Q: How can a binder grip both a greasy helix and a nearby stretch that mixes aromatic rings with charges?

A: That is the problem posed by this site on a DUF3887 domain-containing protein from Prevotellaceae. Every structure here is computed, and every effect on binding is inferred from those models, not measured.

Q: Take these sequences.

Target: MKKISIKDILKGVVAVIAAATLSSCGEKTQSEKVIKDFIETYSIHKDYSNINFSKIDSTFYLKQKDIAKMLENKAIKQIYNSNYKFPAYKDGDKLIFIKVDYVAADGKKHTQTFYLDKDIKTVVAVKEN

Starting minibinder: SNEREEIIILIIIIKILLIILSDMINDQKEKLARDKARYKKSKKADPKSSETKGLAANIKEKSKKLAKLIRNYQLAEYYLRILKEMLAN

Predicted complex (target, then binder):
């Protein structure tokens, strides 16, 4: 009969904490940073307040035409009318997405869904909600 | 004294961890349910579409993540029970 020590339990708990934090907290924090940086760099407003992020999710089911439709939206074209070139997207690629609520510098509230690449480095699309 | 203090601290840590894992499990269940509902509709309309295949991949990935979360939750519960037994002595 093998006794479990406090040291064994501590190792197991640390492993569980590491698994939980590596899979969830890091991706959301990185997504929020990428999105804030994108808005500050490429939005005509350059600034925001009362920013809130949804829980992060992923998808493999968007098509190139879905991305194109999001980017043809009048509000999106007006807000992000900078020199930013949205990257090429291939049907079935994994995208990370998160919904963002914020108040722009003009006082207007925006609700937008950001789609990021699988490495959470690049904004692939923005959807006006 | 020191050992009992260590046990109490670990119990507190595990209770917090269980709350966090429970929220993550519920969130993953909700995401999975939405994907499954969408998949059912998409498969009926066009079983070979890129949308149907992508939804199947989503469901597979999220099901694996959910299983890992549940396994970690169960392990944390096991440690909590052992620690409470140790403290009762």
């Amino acid at each position: 009969m093998k006794k479990i020590s406090i040291k064994d339990i501590l190792k197991g708990v640390v492993a569980v904490i590491a698994a939980a934090t590596l899979s969830s907290c890091g991706e959301k924090t990185q997504s929020e940073k990428v999105i804030k940086d994108f808005i500050e760099t490429y939005s005509i407003h350059k600034d925001y307040s009362n920013i809130n992020f949804s829980k992060i999710d992923s998808t493999f089911y968007l098509k190139q035409k879905d991305i194109a439709k999001m980017l043809e939206n009048k509000a999106i074209k007006q807000i992000y009318n900078s020199n930013y070139k949205f990257p090429a997207y291939k049907d079935g690629d994994k995208l990370i997405f998160i919904k963002v609520d914020y108040v722009a510098a003009d006082g207007k509230k925006h609700t937008q869904t950001f789609y990021l690449d699988k490495d959470i480095k690049t904004v692939v699309a923005v959807k006006e909600n | 004294s020191n050992e009992r203090e260590e046990i109490i601290i670990l119990i507190i840590i595990i209770k917090i961890l269980l709350i966090i894992l429970s929220d993550m499990i519920n969130d993953q269940k909700e995401k999975l349910a939405r994907d499954k509902a969408r998949y059912k509709k998409s498969k009926k309309a066009d079983p070979k579409s890129s949308e149907t295949k992508g939804l199947a991949a989503n469901i597979k990935e999220k099901s694996k993540k959910l299983a890992k979360l549940i396994r970690n939750y169960q392990l944390a519960e096991y440690y909590l029970r052992i620690l409470k037994e140790m403290l009762a002595n």

Where do they meet?

A: The binder's two helices lie along the target's helix around Ile6 to Ala20 and reach its Lys55 to Tyr61. Each mutant is compared with the template, the best design so far. From here, residues are the binder's unless marked as the target's.

Q: What about glutamate 6 to leucine with alanine 67 to glycine?

A: Predicted binding is essentially unchanged. Leu6 rests against target Ile6, which glutamate only grazes, and position 67 makes no lasting contact. The starting design remains the template.

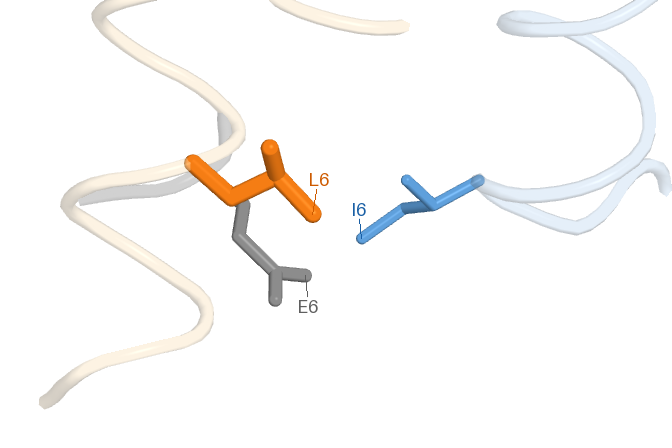
Glutamate 6 to leucine beside target Ile6, with the old side chain gray, the new one orange and the target blue. Here and below, any dashes link polar atoms that lie close in one sampled model; some don't hold up in repeat predictions, and the text doesn't count them.

Q: Isoleucine 7 to phenylalanine, leucine 21 to lysine, leucine 55 to histidine and lysine 62 to leucine?

A: This underperforms badly in silico, with no reliable placement on the target. In the template, Ile7 and Leu55 lean on target Ile6 and Tyr61, and Lys62 pairs with target Asp57. No single mutation can be blamed.

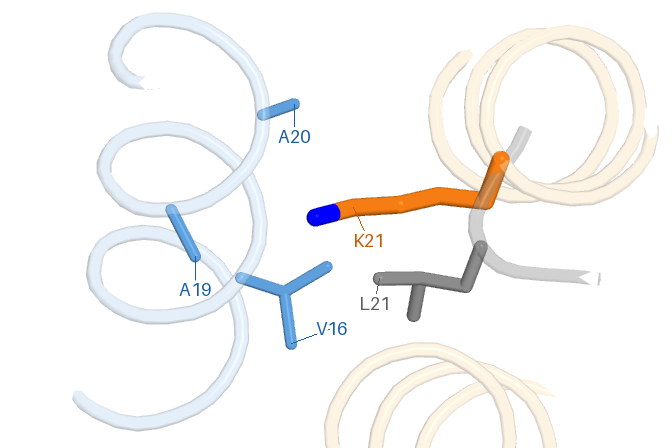
Leucine 21 to lysine near target Val16, Ala19 and Ala20.

Q: Arginine 38 to methionine, glutamate 51 to proline, alanine 57 to tryptophan and leucine 83 to glutamine?

A: Predicted binding is weaker. Met38 cannot keep arginine's hydrogen bond to target Tyr61, polar Gln83 leaves target Ile9, and the binder shifts.

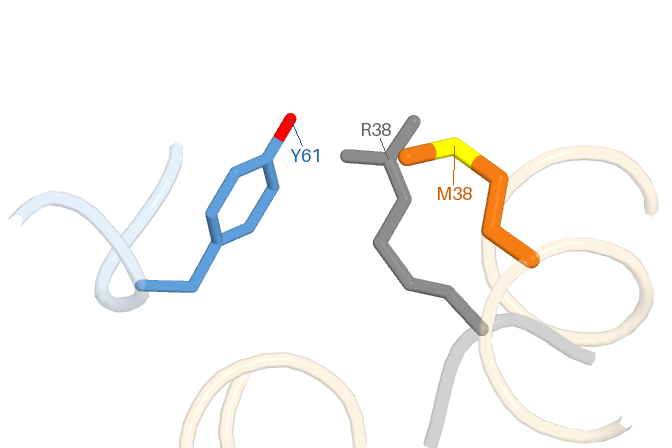
Arginine 38 to methionine beside target Tyr61.

Q: Methionine 24 to glutamine and methionine 86 to arginine?

A: The mutant ties with the template in silico. Gln24 and Arg86 hydrogen-bond to the target backbone at Ala20 and Ile4. Losing Met86's contact with target Ile9 and Asp23's salt bridge to target Lys55 may offset that.

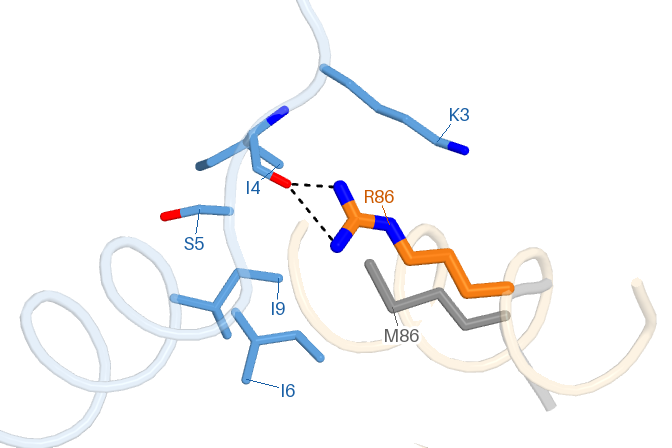
Methionine 86 to arginine near target Ile4, Ile6 and Ile9.

Q: Leucine 18 to phenylalanine and alanine 57 to methionine?

A: Predicted binding is far stronger, and this becomes the template. Met57 plausibly covers the ring of target Phe60 better than alanine, and Asn58 gains a hydrogen bond to target Thr59. Phe18 makes no lasting target contact, though an indirect contribution is possible.

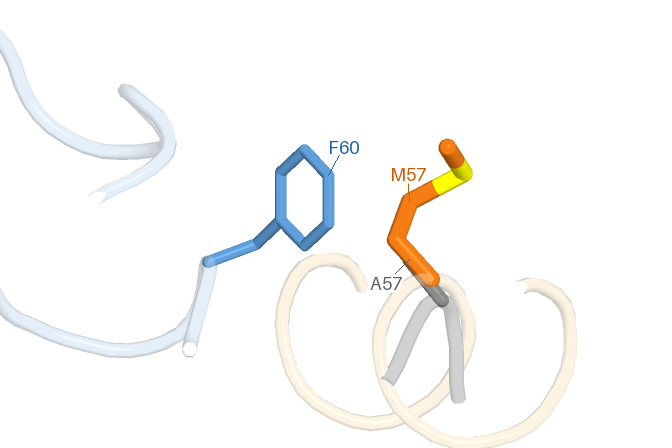
Alanine 57 to methionine beside target Phe60.

Q: Methionine 24 to glutamine, isoleucine 25 to methionine, lysine 40 to alanine and alanine 76 to leucine?

A: This outperforms the template in silico and replaces it. Leu76 reaches target Val16, a nonpolar partner that alanine misses. Gln24 keeps methionine's contact with target Ala20 and adds a backbone hydrogen bond, while positions 25 and 40 stay off the interface. The credit cannot be divided.

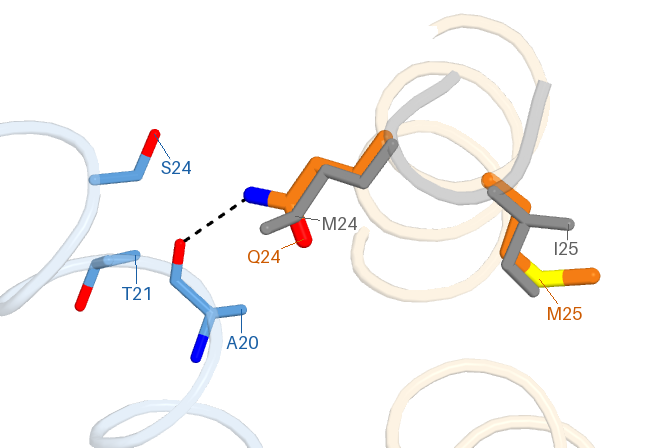
Methionine 24 to glutamine and isoleucine 25 to methionine near target Ala20, Thr21 and Ser24.

Q: Glutamate 6 to leucine with glutamine 24 to glutamate?

A: Predicted binding holds level. Leu6 again meets target Ile6, while glutamate cannot donate glutamine's hydrogen bond to target Ala20. Either the effects cancel or both are small.

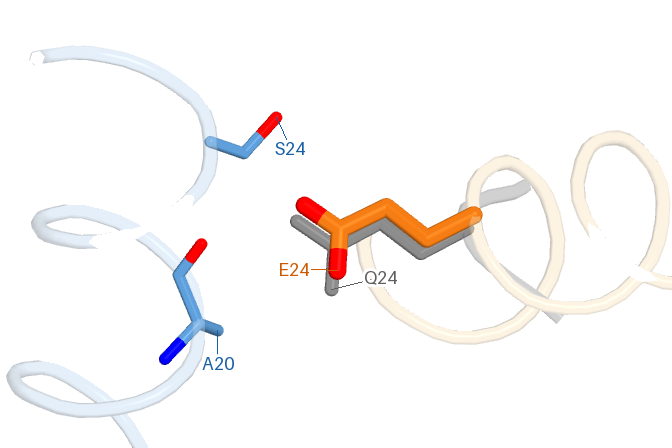
Glutamine 24 to glutamate near target Ala20 and Ser24.

Q: Glutamate 51 to tyrosine and leucine 76 to alanine?

A: The pair underperforms in silico. Tyr51 lies against target Tyr61, as glutamate does, but Ala76 loses target Val16. That suggests leucine's reach matters, though the tyrosine may also cost something.

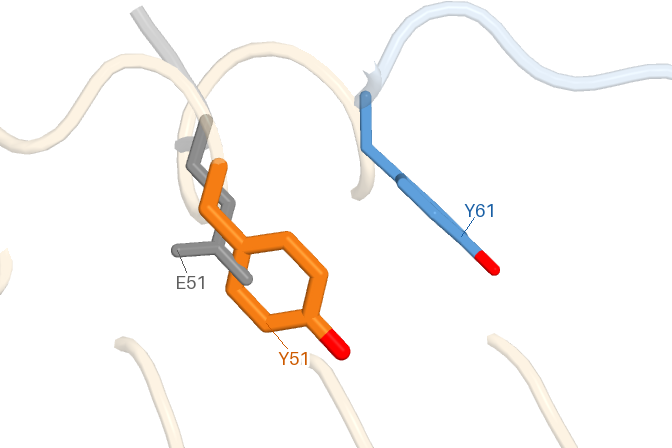
Glutamate 51 to tyrosine beside target Tyr61.

Q: Aspartate 23 to alanine and glutamate 61 to tryptophan?

A: Predicted binding is much weaker. Salt bridges to target Lys55 and Lys94 vanish, along with Glu61's hydrogen bond to target Ser58. Tryptophan still touches target Phe60, but that apparently cannot replace the polar pairings.

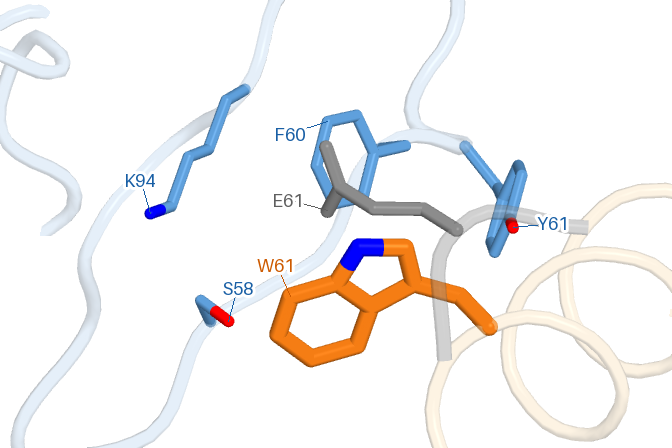
Glutamate 61 to tryptophan among target Ser58, Phe60, Tyr61 and Lys94.

Q: Glycine 54 to isoleucine and asparagine 58 to leucine?

A: In silico, this underperforms by a wide margin. Both new side chains press against target Phe60 and Tyr61, but Asn58's hydrogen bonds to target Thr59 and the Phe60 backbone disappear. Glu61 and Lys62 also release target Ser58, so the greasy bulk probably disrupts a polar network.

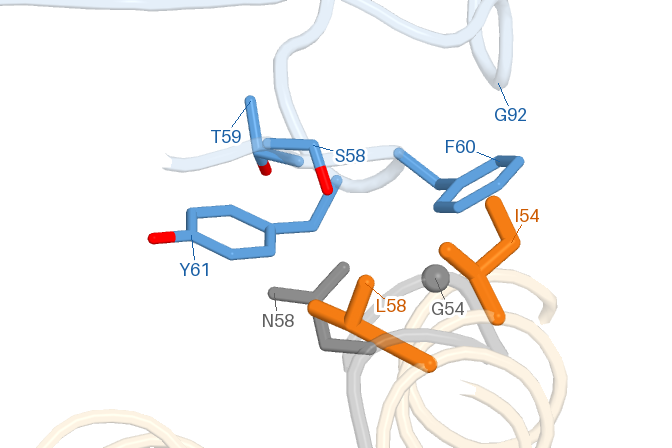
Asparagine 58 to leucine and glycine 54 to isoleucine near target Thr59, Phe60 and Tyr61.

Q: Aspartate 23 to glutamate, glutamine 24 to glutamate, methionine 57 to alanine and lysine 60 to arginine?

A: Much weaker binding is predicted. Glu23 keeps the charge yet misses target Lys55, and Glu24 drops the bond to target Ala20. Both contacts disappear harmlessly in earlier mutants, which casts suspicion on Ala57: it offers target Phe60 less surface, and Asn58's bond to target Thr59 is lost.

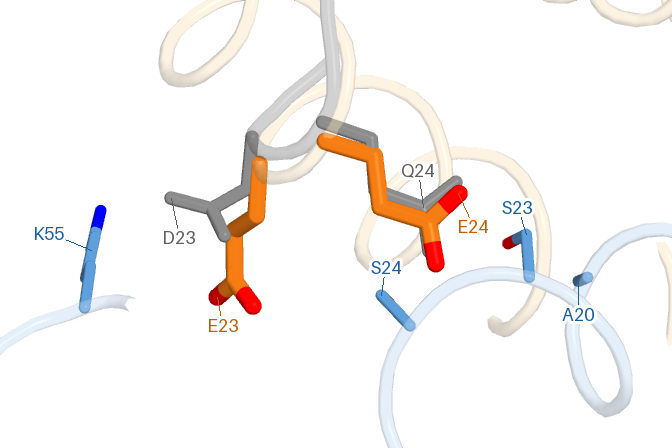
Glutamine 24 to glutamate and aspartate 23 to glutamate near target Ala20, Ser24 and Lys55.

Q: Leucine 17 to glutamate and glutamate 51 to phenylalanine?

A: The mutant underperforms in silico. Phe51 keeps the contact with target Tyr61. Glu17 puts a charge against target Val16 and Ile17, probably shedding water with no partner to compensate.

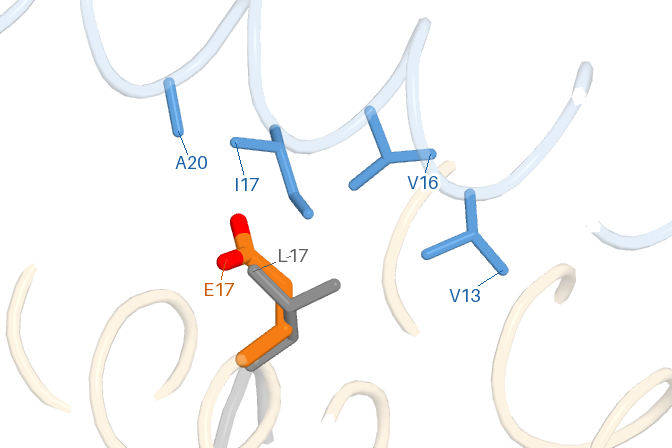
Leucine 17 to glutamate among target Val13, Val16, Ile17 and Ala20.

Q: Glutamate 6 to glutamine, leucine 75 to phenylalanine, leucine 76 to asparagine and tyrosine 79 to leucine?

A: Predicted binding weakens. Phe75 gains contact with target Gly12 and Val16, but Asn76 only brushes that valine, and Leu79 gives up tyrosine's reach to target Ile4 and Ile9. The lost nonpolar cover may outweigh the gain.

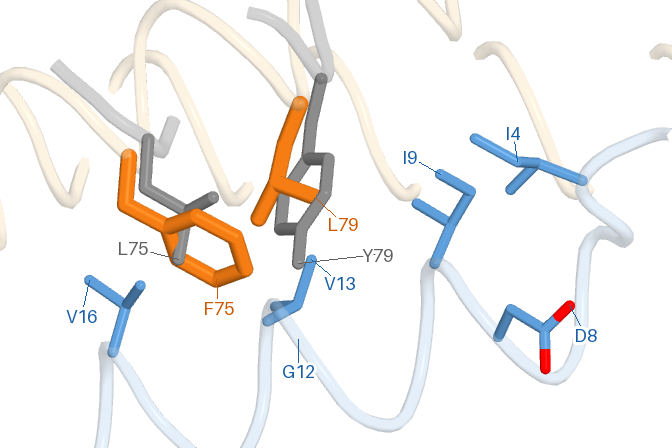
Tyrosine 79 to leucine and leucine 75 to phenylalanine near target Ile4, Ile9, Gly12 and Val16.

Q: Leucine 10 to glutamate, aspartate 27 to glutamate, glutamate 51 to arginine and methionine 86 to phenylalanine?

A: This underperforms heavily in silico. Glu10 trades target Leu10 for a salt bridge to target Lys11, and the binder slides off target Ile6 and Val13. The new charge pair seems poor compensation for that packing.

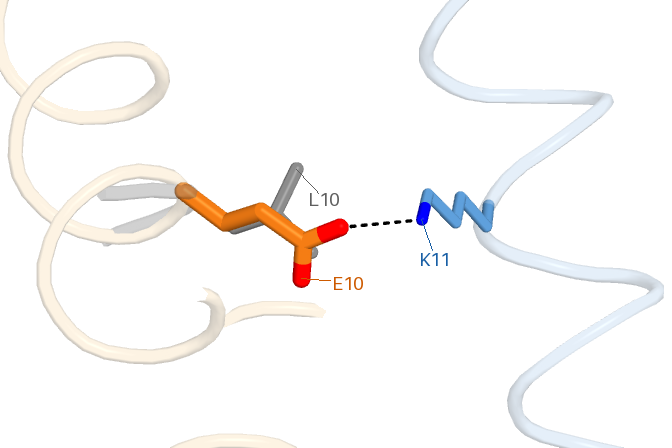
Leucine 10 to glutamate beside target Lys11, with the template laid onto the mutant's pose.

Q: Asparagine 58 to aspartate, glutamate 61 to tyrosine, tyrosine 79 to phenylalanine and leucine 83 to glutamate?

A: Predicted binding is far weaker. Asp58 keeps asparagine's contacts, but Tyr61 loses target Ser58 and Lys94. The binder shifts, with Phe79 and Glu83 both leaving target Ile9, a greasy residue unlikely to welcome a charge.

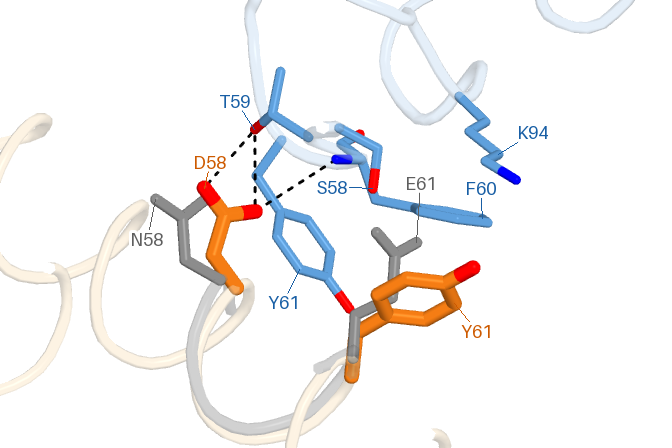
Asparagine 58 to aspartate and glutamate 61 to tyrosine near target Thr59, Phe60 and Lys94, with the template laid onto the mutant's pose.

Q: Isoleucine 7 to lysine and asparagine 72 to isoleucine?

A: Weaker binding is predicted. The new side chains keep their partners, target Ile6 and Val16, but Glu3 and Met86 lose that isoleucine, perhaps because lysine's charge unsettles the nonpolar cluster.

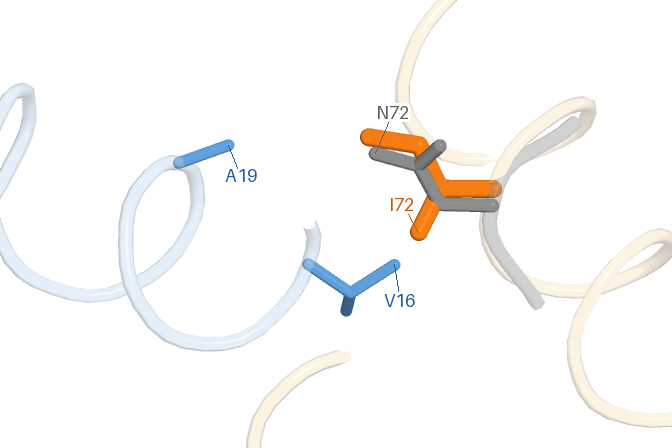
Asparagine 72 to isoleucine near target Val16 and Ala19.

Q: Isoleucine 20 to arginine and lysine 31 to glutamine?

A: It underperforms in silico. Gln31 preserves lysine's hydrogen bond to the target's Ile56 backbone but carries no positive charge beside target Asp57, and Arg20 finds no partner. Bonds to target Ser58 and Thr59 rearrange, but the contacts give no clear cause.

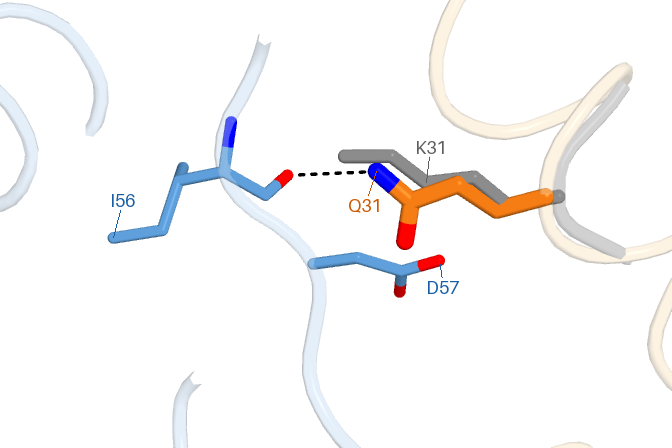
Lysine 31 to glutamine near target Ile56 and Asp57.

Q: Which design is best overall?

A: The template carrying Phe18, Gln24, Met25, Ala40, Met57 and Leu76. Its modelled interface is confident, and its predicted binding is far stronger than the starting design's.

Final sequence: SNEREEIIILIIIIKILFIILSDQMNDQKEKLARDKARYAKSKKADPKSSETKGLAMNIKEKSKKLAKLIRNYQLLEYYLRILKEMLAN

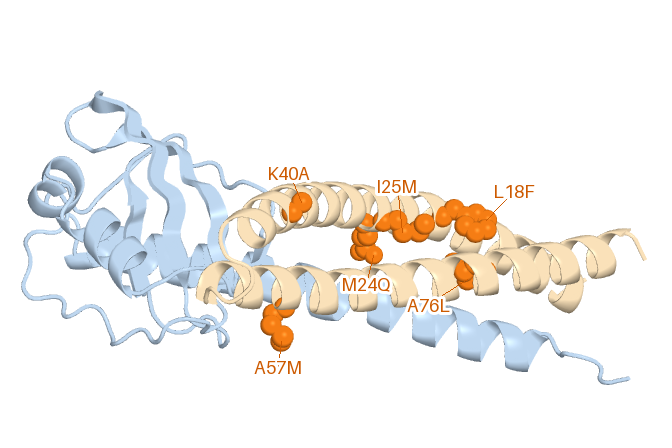
The final complex, with the target pale blue, the binder pale orange and the changed side chains as orange spheres.

Q: What does this target want from a binder?

A: Along the target's helix, the predictions favor nonpolar side chains at binder positions 7, 10, 14, 17, 76, 82 and 83, with Tyr79 spanning target Ile4, Ile9 and Gly12. At target Phe60 they favor Met57, surrounded by polar partners: Asn58 for target Thr59, Glu61 for target Ser58 and Lys94, and Lys31 and Lys62 beside target Asp57. Because the mutations come in groups, each assignment is an inference. The models argue against placing charges on the greasy helix, shortening positions 57 or 76, and trading that polar network for hydrophobic bulk.